A binder at this site had to cover a surface where charged and oily groups sit side by side. The target was a sugar ABC transporter permease from unclassified Cyanobacteriota, possibly a single domain of it. One helical stretch presented acidic, basic and aromatic side chains, with flexible loops around it, so burying the nonpolar patches risked burying charges without a partner.

Target sequence: MKVTISLNDPDLSDEALQRYVEALVPQVKEVDGVEDATLVPFNQALAVAGMTPKSVGGFLIGAMQAEVNFENIGKLWNFLKDRLANKSLEAAFEAPDGRKFTGKANNQEDFEFLMQQAEEFFKA

Starting antibody Fv: VH: QVQLVQSGAELKKPGASVKLSCKASGYTFTKYVISWVKQATGQGLEWIGEIIPALDLTYYNEKFKGRATLTADKSTSTAYMELRSLRSEDSAVYFCARIGKISAMDIWGTGTTVTVSS VL: DIQMTQSPSSLSASVGDRVTITCKASDHIYDYLAWYQQKPGQAPRLLISGGNKLHTGVPSRFSGSGTGKDYTLTISSLQPEDFATYYCQQLYGISVTFGGGTKVEIK

Here is the predicted structure of the unmutated complex.
């Protein structure tokens, strides 16, 4: 399963947000069930409702993507919610069969609800 | 006017510590990365590390990890660099700089000279 | 870490000359490249960001070009005030690295 996460933080410059995501990617790689994590090339940007993509150096600002085993996706979410306090995010999930699910979260409660919605979508 | 004002020159003995300050004005301090750069006399520029004040997050050049500590005081818009266990090779000018353009240090402090001598 | 190889290490030129300084990155840096000028006893000052974007207040005789791993700073007509050391810098990796510098001396 491919998970793309795009962060937005109005309290940070684009450059500060990108530095944060660059440092977060190696930590995401160490989470159980994550097989890979990278910055998102701009030409692979997922269209997320209400957002106009920005890029720096060919990468989407504030974005990362991970290849994760579905059975361990909860571990990824628990890792991220501890690091994403006070940030809004937009997330896109792509199953191997090409089905996609997208959603937004503006706080920790929204984040947990988004996770539940994604799990229900892919169980069907 | 956007500026970074650095603390005055320091004279230290080997084994001592020094804590340098970098006060920001004219912009929203917490929105930007503050970076620290060393320049020994007659030498090039060497990155020490950086801090994202809004997140209290630091990244270090491996060479300085364990001896340098970067902090920020958001209430005074001031970044700090502490360098411990000083040696003669730590004698240098130390700059702070803001990262505010596409991966560029667009505002630099005037530098603080640290001299380590016995 | 991404290494920056800057050349030449020094050069001498006359007022009015076209000067070219190059930096090679050990890996792709995707235009996360800046050029700085430093005069003796002063802090560096930003000339070029993003490989080719002239910083506000910098004379138009300075220009940046290149992409990928290979970047160039050009001074189209050298002036007496351009006596300085020039540094490139990459900020694509987590670790920031600078080129070794180029000292420009006016004949």

Residues are numbered sequentially along each chain. Antibody residues carry a VH or VL label, and all others belong to the target. Every structure and outcome here was computed, not measured. Each step was compared with the parent sequence, the best design up to that point.

## Step 1: VL 96

VL Val96Ile added a methylene to a CDR-L3 residue that only grazed Arg19. The predicted effect was strongly negative, and the parent sequence was kept. The variant could not be placed reliably on the target. There may be little spare room here, though no contacts were available to confirm that.

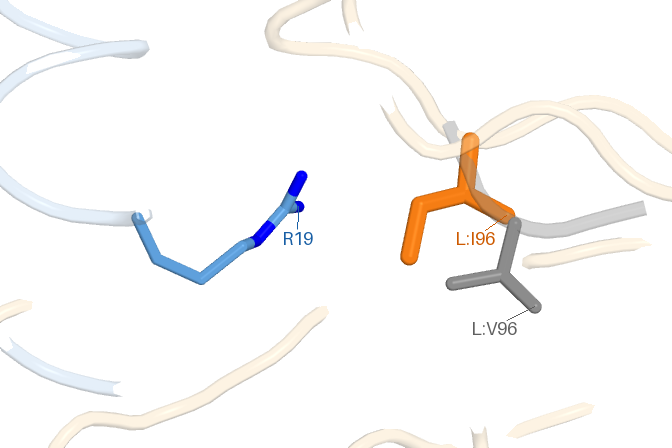
VL Val96Ile near Arg19, with the old side chain gray, the new one orange and target residues blue. Dashes in these pictures mark polar contacts in a single prediction; the description keeps to bonds found in a majority of the models.

## Step 2: VH 54 and VL 30

VH Ala54Gly was paired with VL Tyr30Trp. The alanine, in CDR-H2, brushed Asp11 and Leu12, while the tyrosine, in CDR-L1, rested against Phe59. The pair underperformed badly in silico and was dropped. No dependable binding geometry emerged. A looser loop or an oversized ring could have been responsible, but the mutations were not separated.

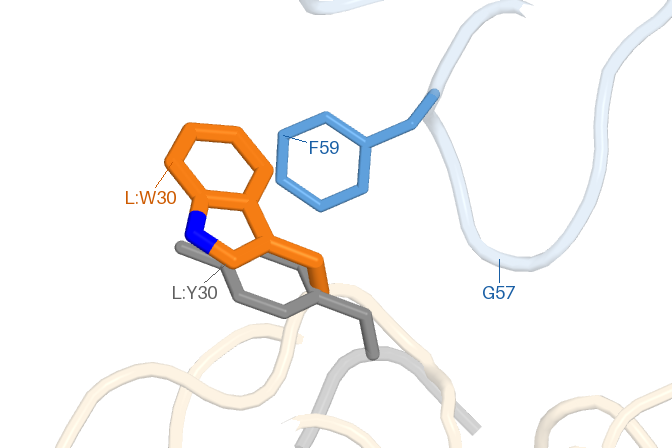
VL Tyr30Trp beside Gly57 and Phe59.

## Step 3: VH 102

VH Ile102Pro changed a CDR-H3 residue that made a backbone hydrogen bond with Glu15. It was predicted to boost binding and entered the parent sequence. The proline gave up that bond and packed against Val56. Its compact ring probably suited this nonpolar neighbor, and it may also have stiffened the loop in a useful shape.

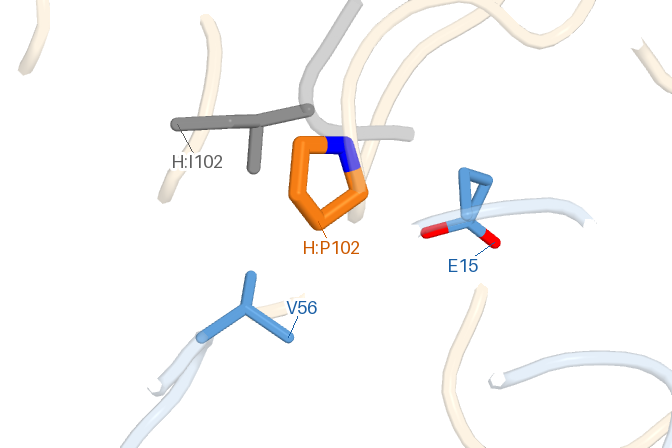
VH Ile102Pro with Glu15 and Val56.

## Step 4: VH 31 and VL 91

VH Lys31Val came with VL Leu91Phe. The CDR-H1 lysine hydrogen-bonded with Ser13, including backbone to backbone, and the CDR-L3 leucine lay against Arg19. Together the mutations were predicted to diminish binding sharply, so neither was retained. The complex was too uncertain to interpret. A β-branched valine might have disturbed the backbone pairing, or phenylalanine might have crowded Arg19.

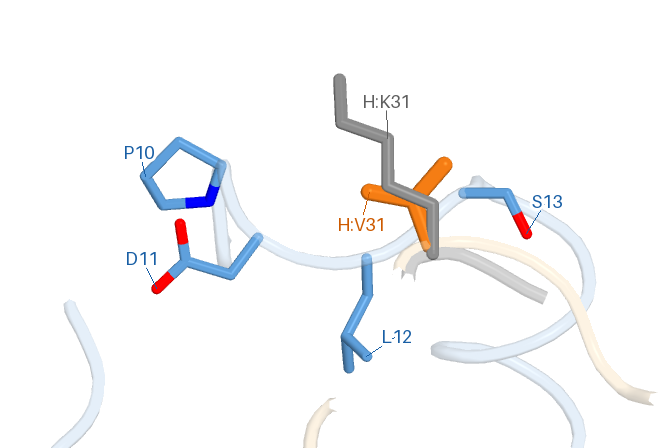
VH Lys31Val alongside Pro10, Asp11, Leu12 and Ser13.

## Step 5: VH 102

VH Pro102Arg put a long cation in place of the ring touching Val56. The variant underperformed in silico, and proline stayed. Arginine restored the backbone hydrogen bond with Glu15 but formed no salt bridge. Around Arg19, VH Glu50, VH Ile52 and VH Tyr59 gained contacts while VH Val33 lost its own, and VL Ile94 left Ala23. Since isoleucine and arginine both made the Glu15 bond and both trailed proline, rigidity or Val56 packing seemed to matter more.

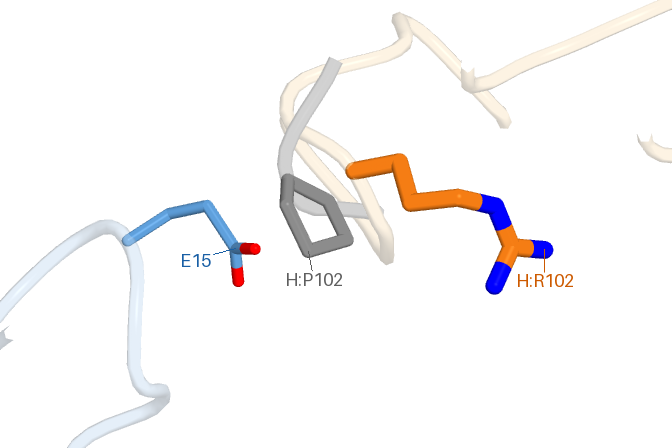
VH Pro102Arg near Glu15, with the old binder laid onto the new pose.

## Step 6: VH 55

VH Leu55Phe enlarged a CDR-H2 side chain nestled against Leu12 and Tyr20. The predicted effect was negative, leaving the parent sequence unchanged. Phenylalanine kept those neighbors and reached Lys87, and VH Ile52 now touched Arg19. The added contacts did not explain the decline; perhaps a flat ring fitted less comfortably than branched leucine.

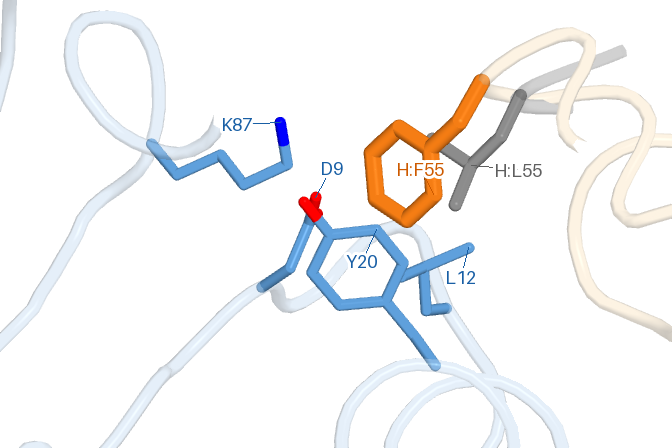
VH Leu55Phe among Asp9, Leu12, Tyr20 and Lys87.

## Step 7: VH 32

VH Tyr32Lys replaced the CDR-H1 ring that leaned on Ser13. This was predicted to diminish binding severely and was discarded. No trustworthy arrangement of the complex was found. The ring may have supported both the Ser13 contact and its own loop, which a flexible, charged chain would do poorly.

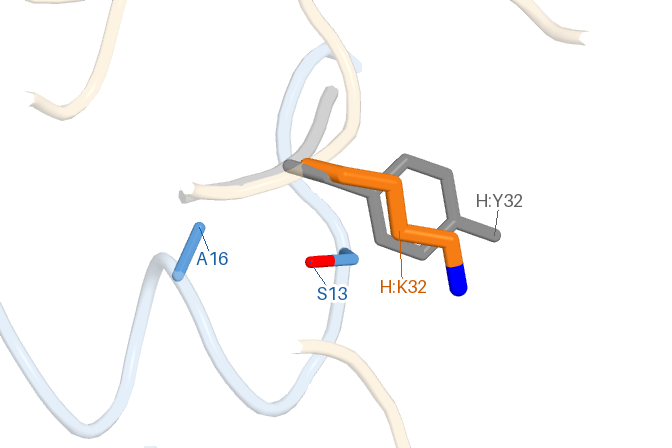
VH Tyr32Lys near Ser13 and Ala16, with the variant laid onto the earlier design's pose.

## Step 8: VH 57

VH Leu57Glu introduced an acid where the CDR-H2 leucine packed on Tyr20. It outperformed the parent sequence in silico and was carried forward. Glutamate still touched Tyr20, packed against Lys87, and formed salt bridges with Arg83 and Lys87. VH Leu55 also gained a backbone hydrogen bond with Lys87. The methylenes apparently preserved the nonpolar contact while the carboxylate reached a basic patch that leucine could not use.

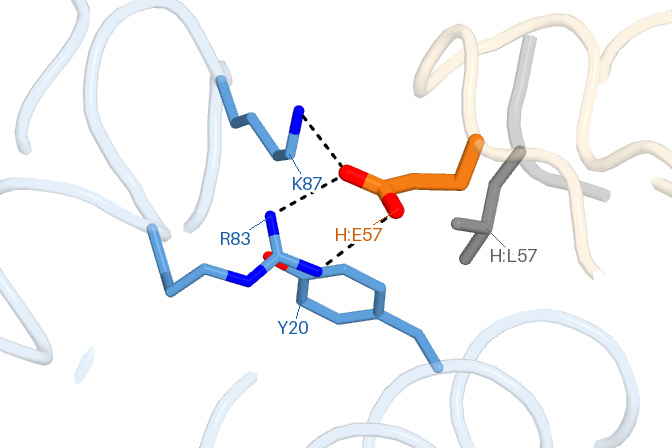
VH Leu57Glu with Tyr20, Arg83 and Lys87.

## Step 9: VH 101 and 105

VH Lys101His and VH Met105Phe were made together in CDR-H3. The lysine scarcely met Glu15, and the methionine had no persistent target contact. The predicted effect was positive, and both joined the parent sequence.

Histidine packed on Glu15 and hydrogen-bonded to it, whereas phenylalanine stayed clear of the target. VH Ile99 gained contact with Arg19 as VH Val33 and VL Leu91 lost their hold on it. The imidazole may have offered a better-placed partner than mobile lysine, but phenylalanine could equally have helped by shaping the loop from within.

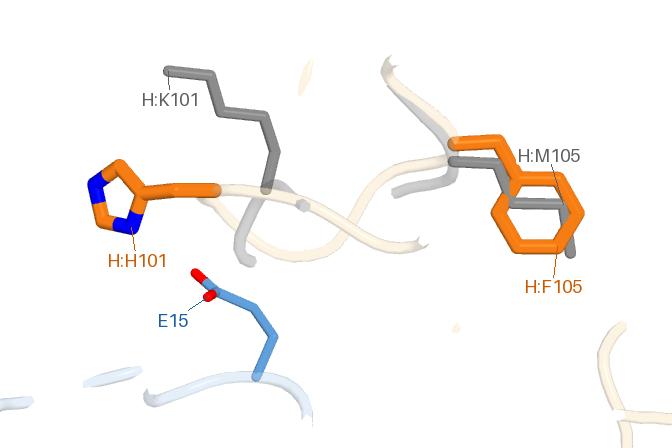
VH Lys101His and VH Met105Phe, shown with Glu15.

## Step 10: VH 55 and 57

VH Leu55Lys accompanied VH Glu57Trp. The leucine touched Leu12 and Tyr20 and made a backbone bond with Lys87; the glutamate lay on Tyr20 and paired with Arg83 and Lys87. This combination underperformed in silico and was set aside.

Lysine formed a salt bridge with Asp9 and kept Leu12, but left Tyr20 and sat near the like charge of Lys87. Tryptophan packed on Tyr20 and Ala23, without the glutamate's salt bridges. Other contacts shifted too, with VH Tyr59 leaving Ala23. Repulsion and lost charge pairing were both plausible costs.

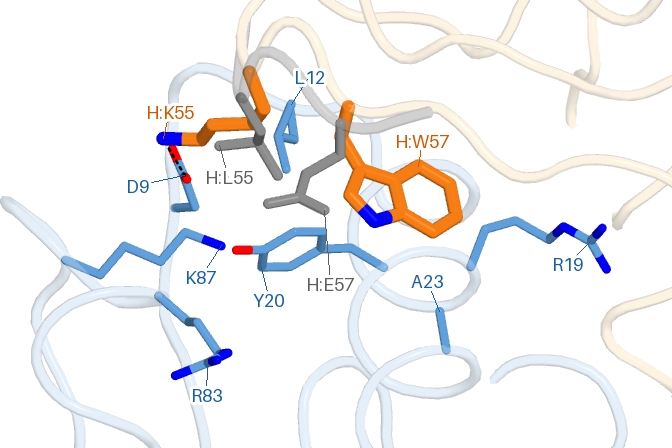
VH Leu55Lys and VH Glu57Trp with Asp9, Leu12, Arg19, Tyr20, Ala23, Arg83 and Lys87.

## Step 11: VH 32 and 55

VH Tyr32Thr shrank the residue resting on Ser13, while VH Leu55Trp enlarged the one contacting Leu12, Tyr20 and Lys87. The pair was predicted to diminish binding and was not adopted. Threonine barely reached Ser13 and Ala16. Tryptophan hydrogen-bonded to Asp9 and spread across Leu12, Leu17, Tyr20 and Lys87, but the backbone bond with Lys87 disappeared. Either mutation could have been costly, since earlier single replacements at both positions had also fared poorly.

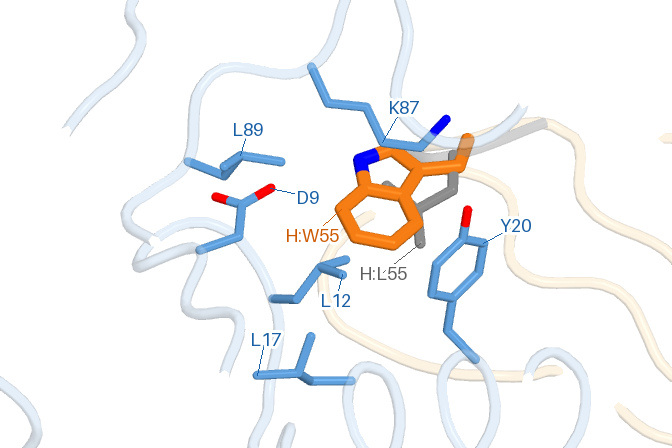
VH Leu55Trp among Asp9, Leu12, Leu17, Tyr20, Lys87 and Leu89.

## Step 12: VH 57

VH Glu57Asp shortened the acid that lay on Tyr20 and bridged Arg83 and Lys87. The predicted effect was negative, so glutamate remained. Aspartate held Tyr20 and the Arg83 salt bridge but lost Lys87. At Arg19, VH Val33 gained packing and VL Ile94 lost it. Charge alone seemed insufficient without the reach to engage both basic residues.

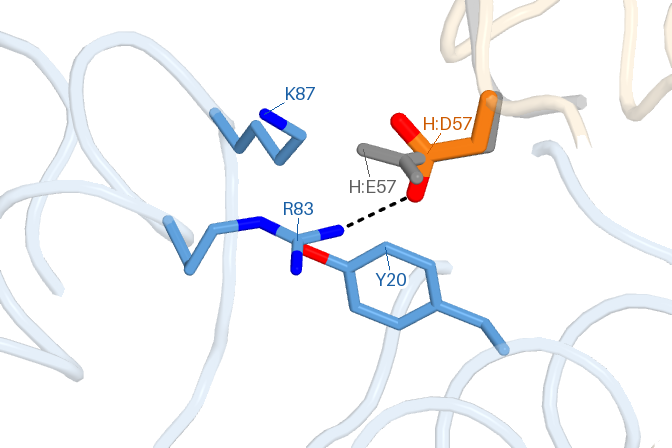
VH Glu57Asp with Tyr20, Arg83 and Lys87.

## Step 13: VH 31 and 100

VH Lys31Asn was combined with VH Gly100Leu. The lysine packed on Leu12 and Ser13 and paired with the Ser13 backbone; the CDR-H3 glycine only skimmed Glu15. The variant underperformed by a wide margin in silico, and the parent sequence stood.

Asparagine retained packing and a hydrogen bond with Ser13, but lost Leu12 and the backbone-to-backbone pairing. Leucine still hardly touched Glu15, although neighboring VH His101 gained contacts with Glu15 and Val56. A weakened CDR-H1 anchor or a loop strained by losing glycine could each account for the result.

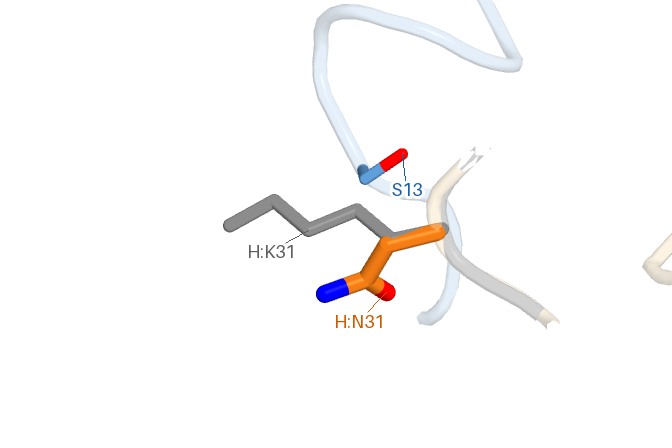
VH Lys31Asn at Ser13, with the old binder laid onto the new pose.

## Step 14: VH 99 and VL 91

VH Ile99Leu altered a CDR-H3 residue packed against Glu15 and Arg19, and VL Leu91Gly removed a side chain now only just touching Arg19 and Glu22. These mutations were predicted to diminish binding and were rejected. Both positions kept the same neighbors, and VH Val33 regained Arg19, so the contacts offered no explanation. Packing inside the antibody may have suffered.

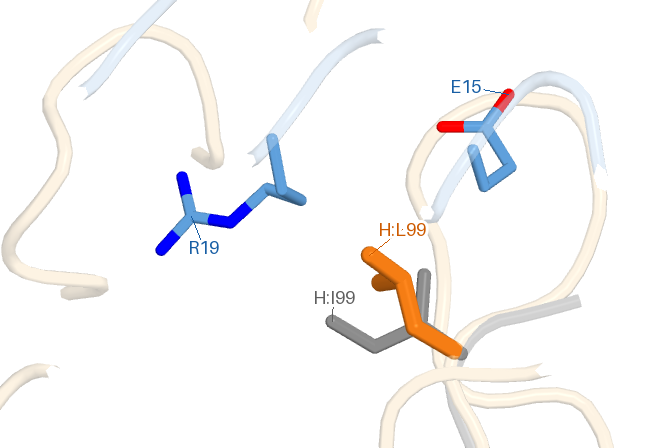
VH Ile99Leu against Glu15 and Arg19.

## What the predictions favor

The best design was the one from step 9, carrying VH Leu57Glu, Lys101His, Ile102Pro and Met105Phe with VL unchanged. It far outperformed the starting design in silico, and its interface was modelled with confidence.

Final sequence: VH: QVQLVQSGAELKKPGASVKLSCKASGYTFTKYVISWVKQATGQGLEWIGEIIPALDETYYNEKFKGRATLTADKSTSTAYMELRSLRSEDSAVYFCARIGHPSAFDIWGTGTTVTVSS VL: DIQMTQSPSSLSASVGDRVTITCKASDHIYDYLAWYQQKPGQAPRLLISGGNKLHTGVPSRFSGSGTGKDYTLTISSLQPEDFATYYCQQLYGISVTFGGGTKVEIK

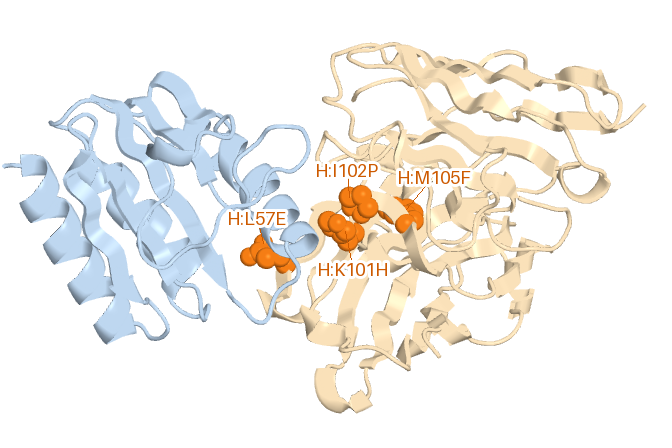
The final complex, with the target pale blue, the binder pale orange and side chains that differ from the start as orange spheres.

The predictions favored a binder that surrounded Arg19, with an acid at VH 50, aliphatic packing from VH Ile99 and VL Ile94, and backbone hydrogen bonds from VL Gly93 and VL Ile94. Tyr20 was covered by VH Ile52, VH Leu55 and the stem of VH Glu57, whose carboxylate was long enough to reach both Arg83 and Lys87. VH Lys31 and VH Tyr32 held Ser13, while VL Tyr30, VL Tyr32 and VL Tyr92 supplied aromatic contact with Phe59. In CDR-H3, the preference was for proline at VH 102 and a hydrogen-bonding histidine facing Glu15, the latter tested only alongside VH Phe105.

The predictions argued against aromatic bulk or positive charge at VH 55, a shorter or uncharged residue at VH 57, and arginine at VH 102. Replacing VH Tyr32 or enlarging VL Val96 was also disfavored, as were both pairs that altered VH Lys31. Extra contacts helped little on their own account: matching length, shape and charge to the target appeared to matter more.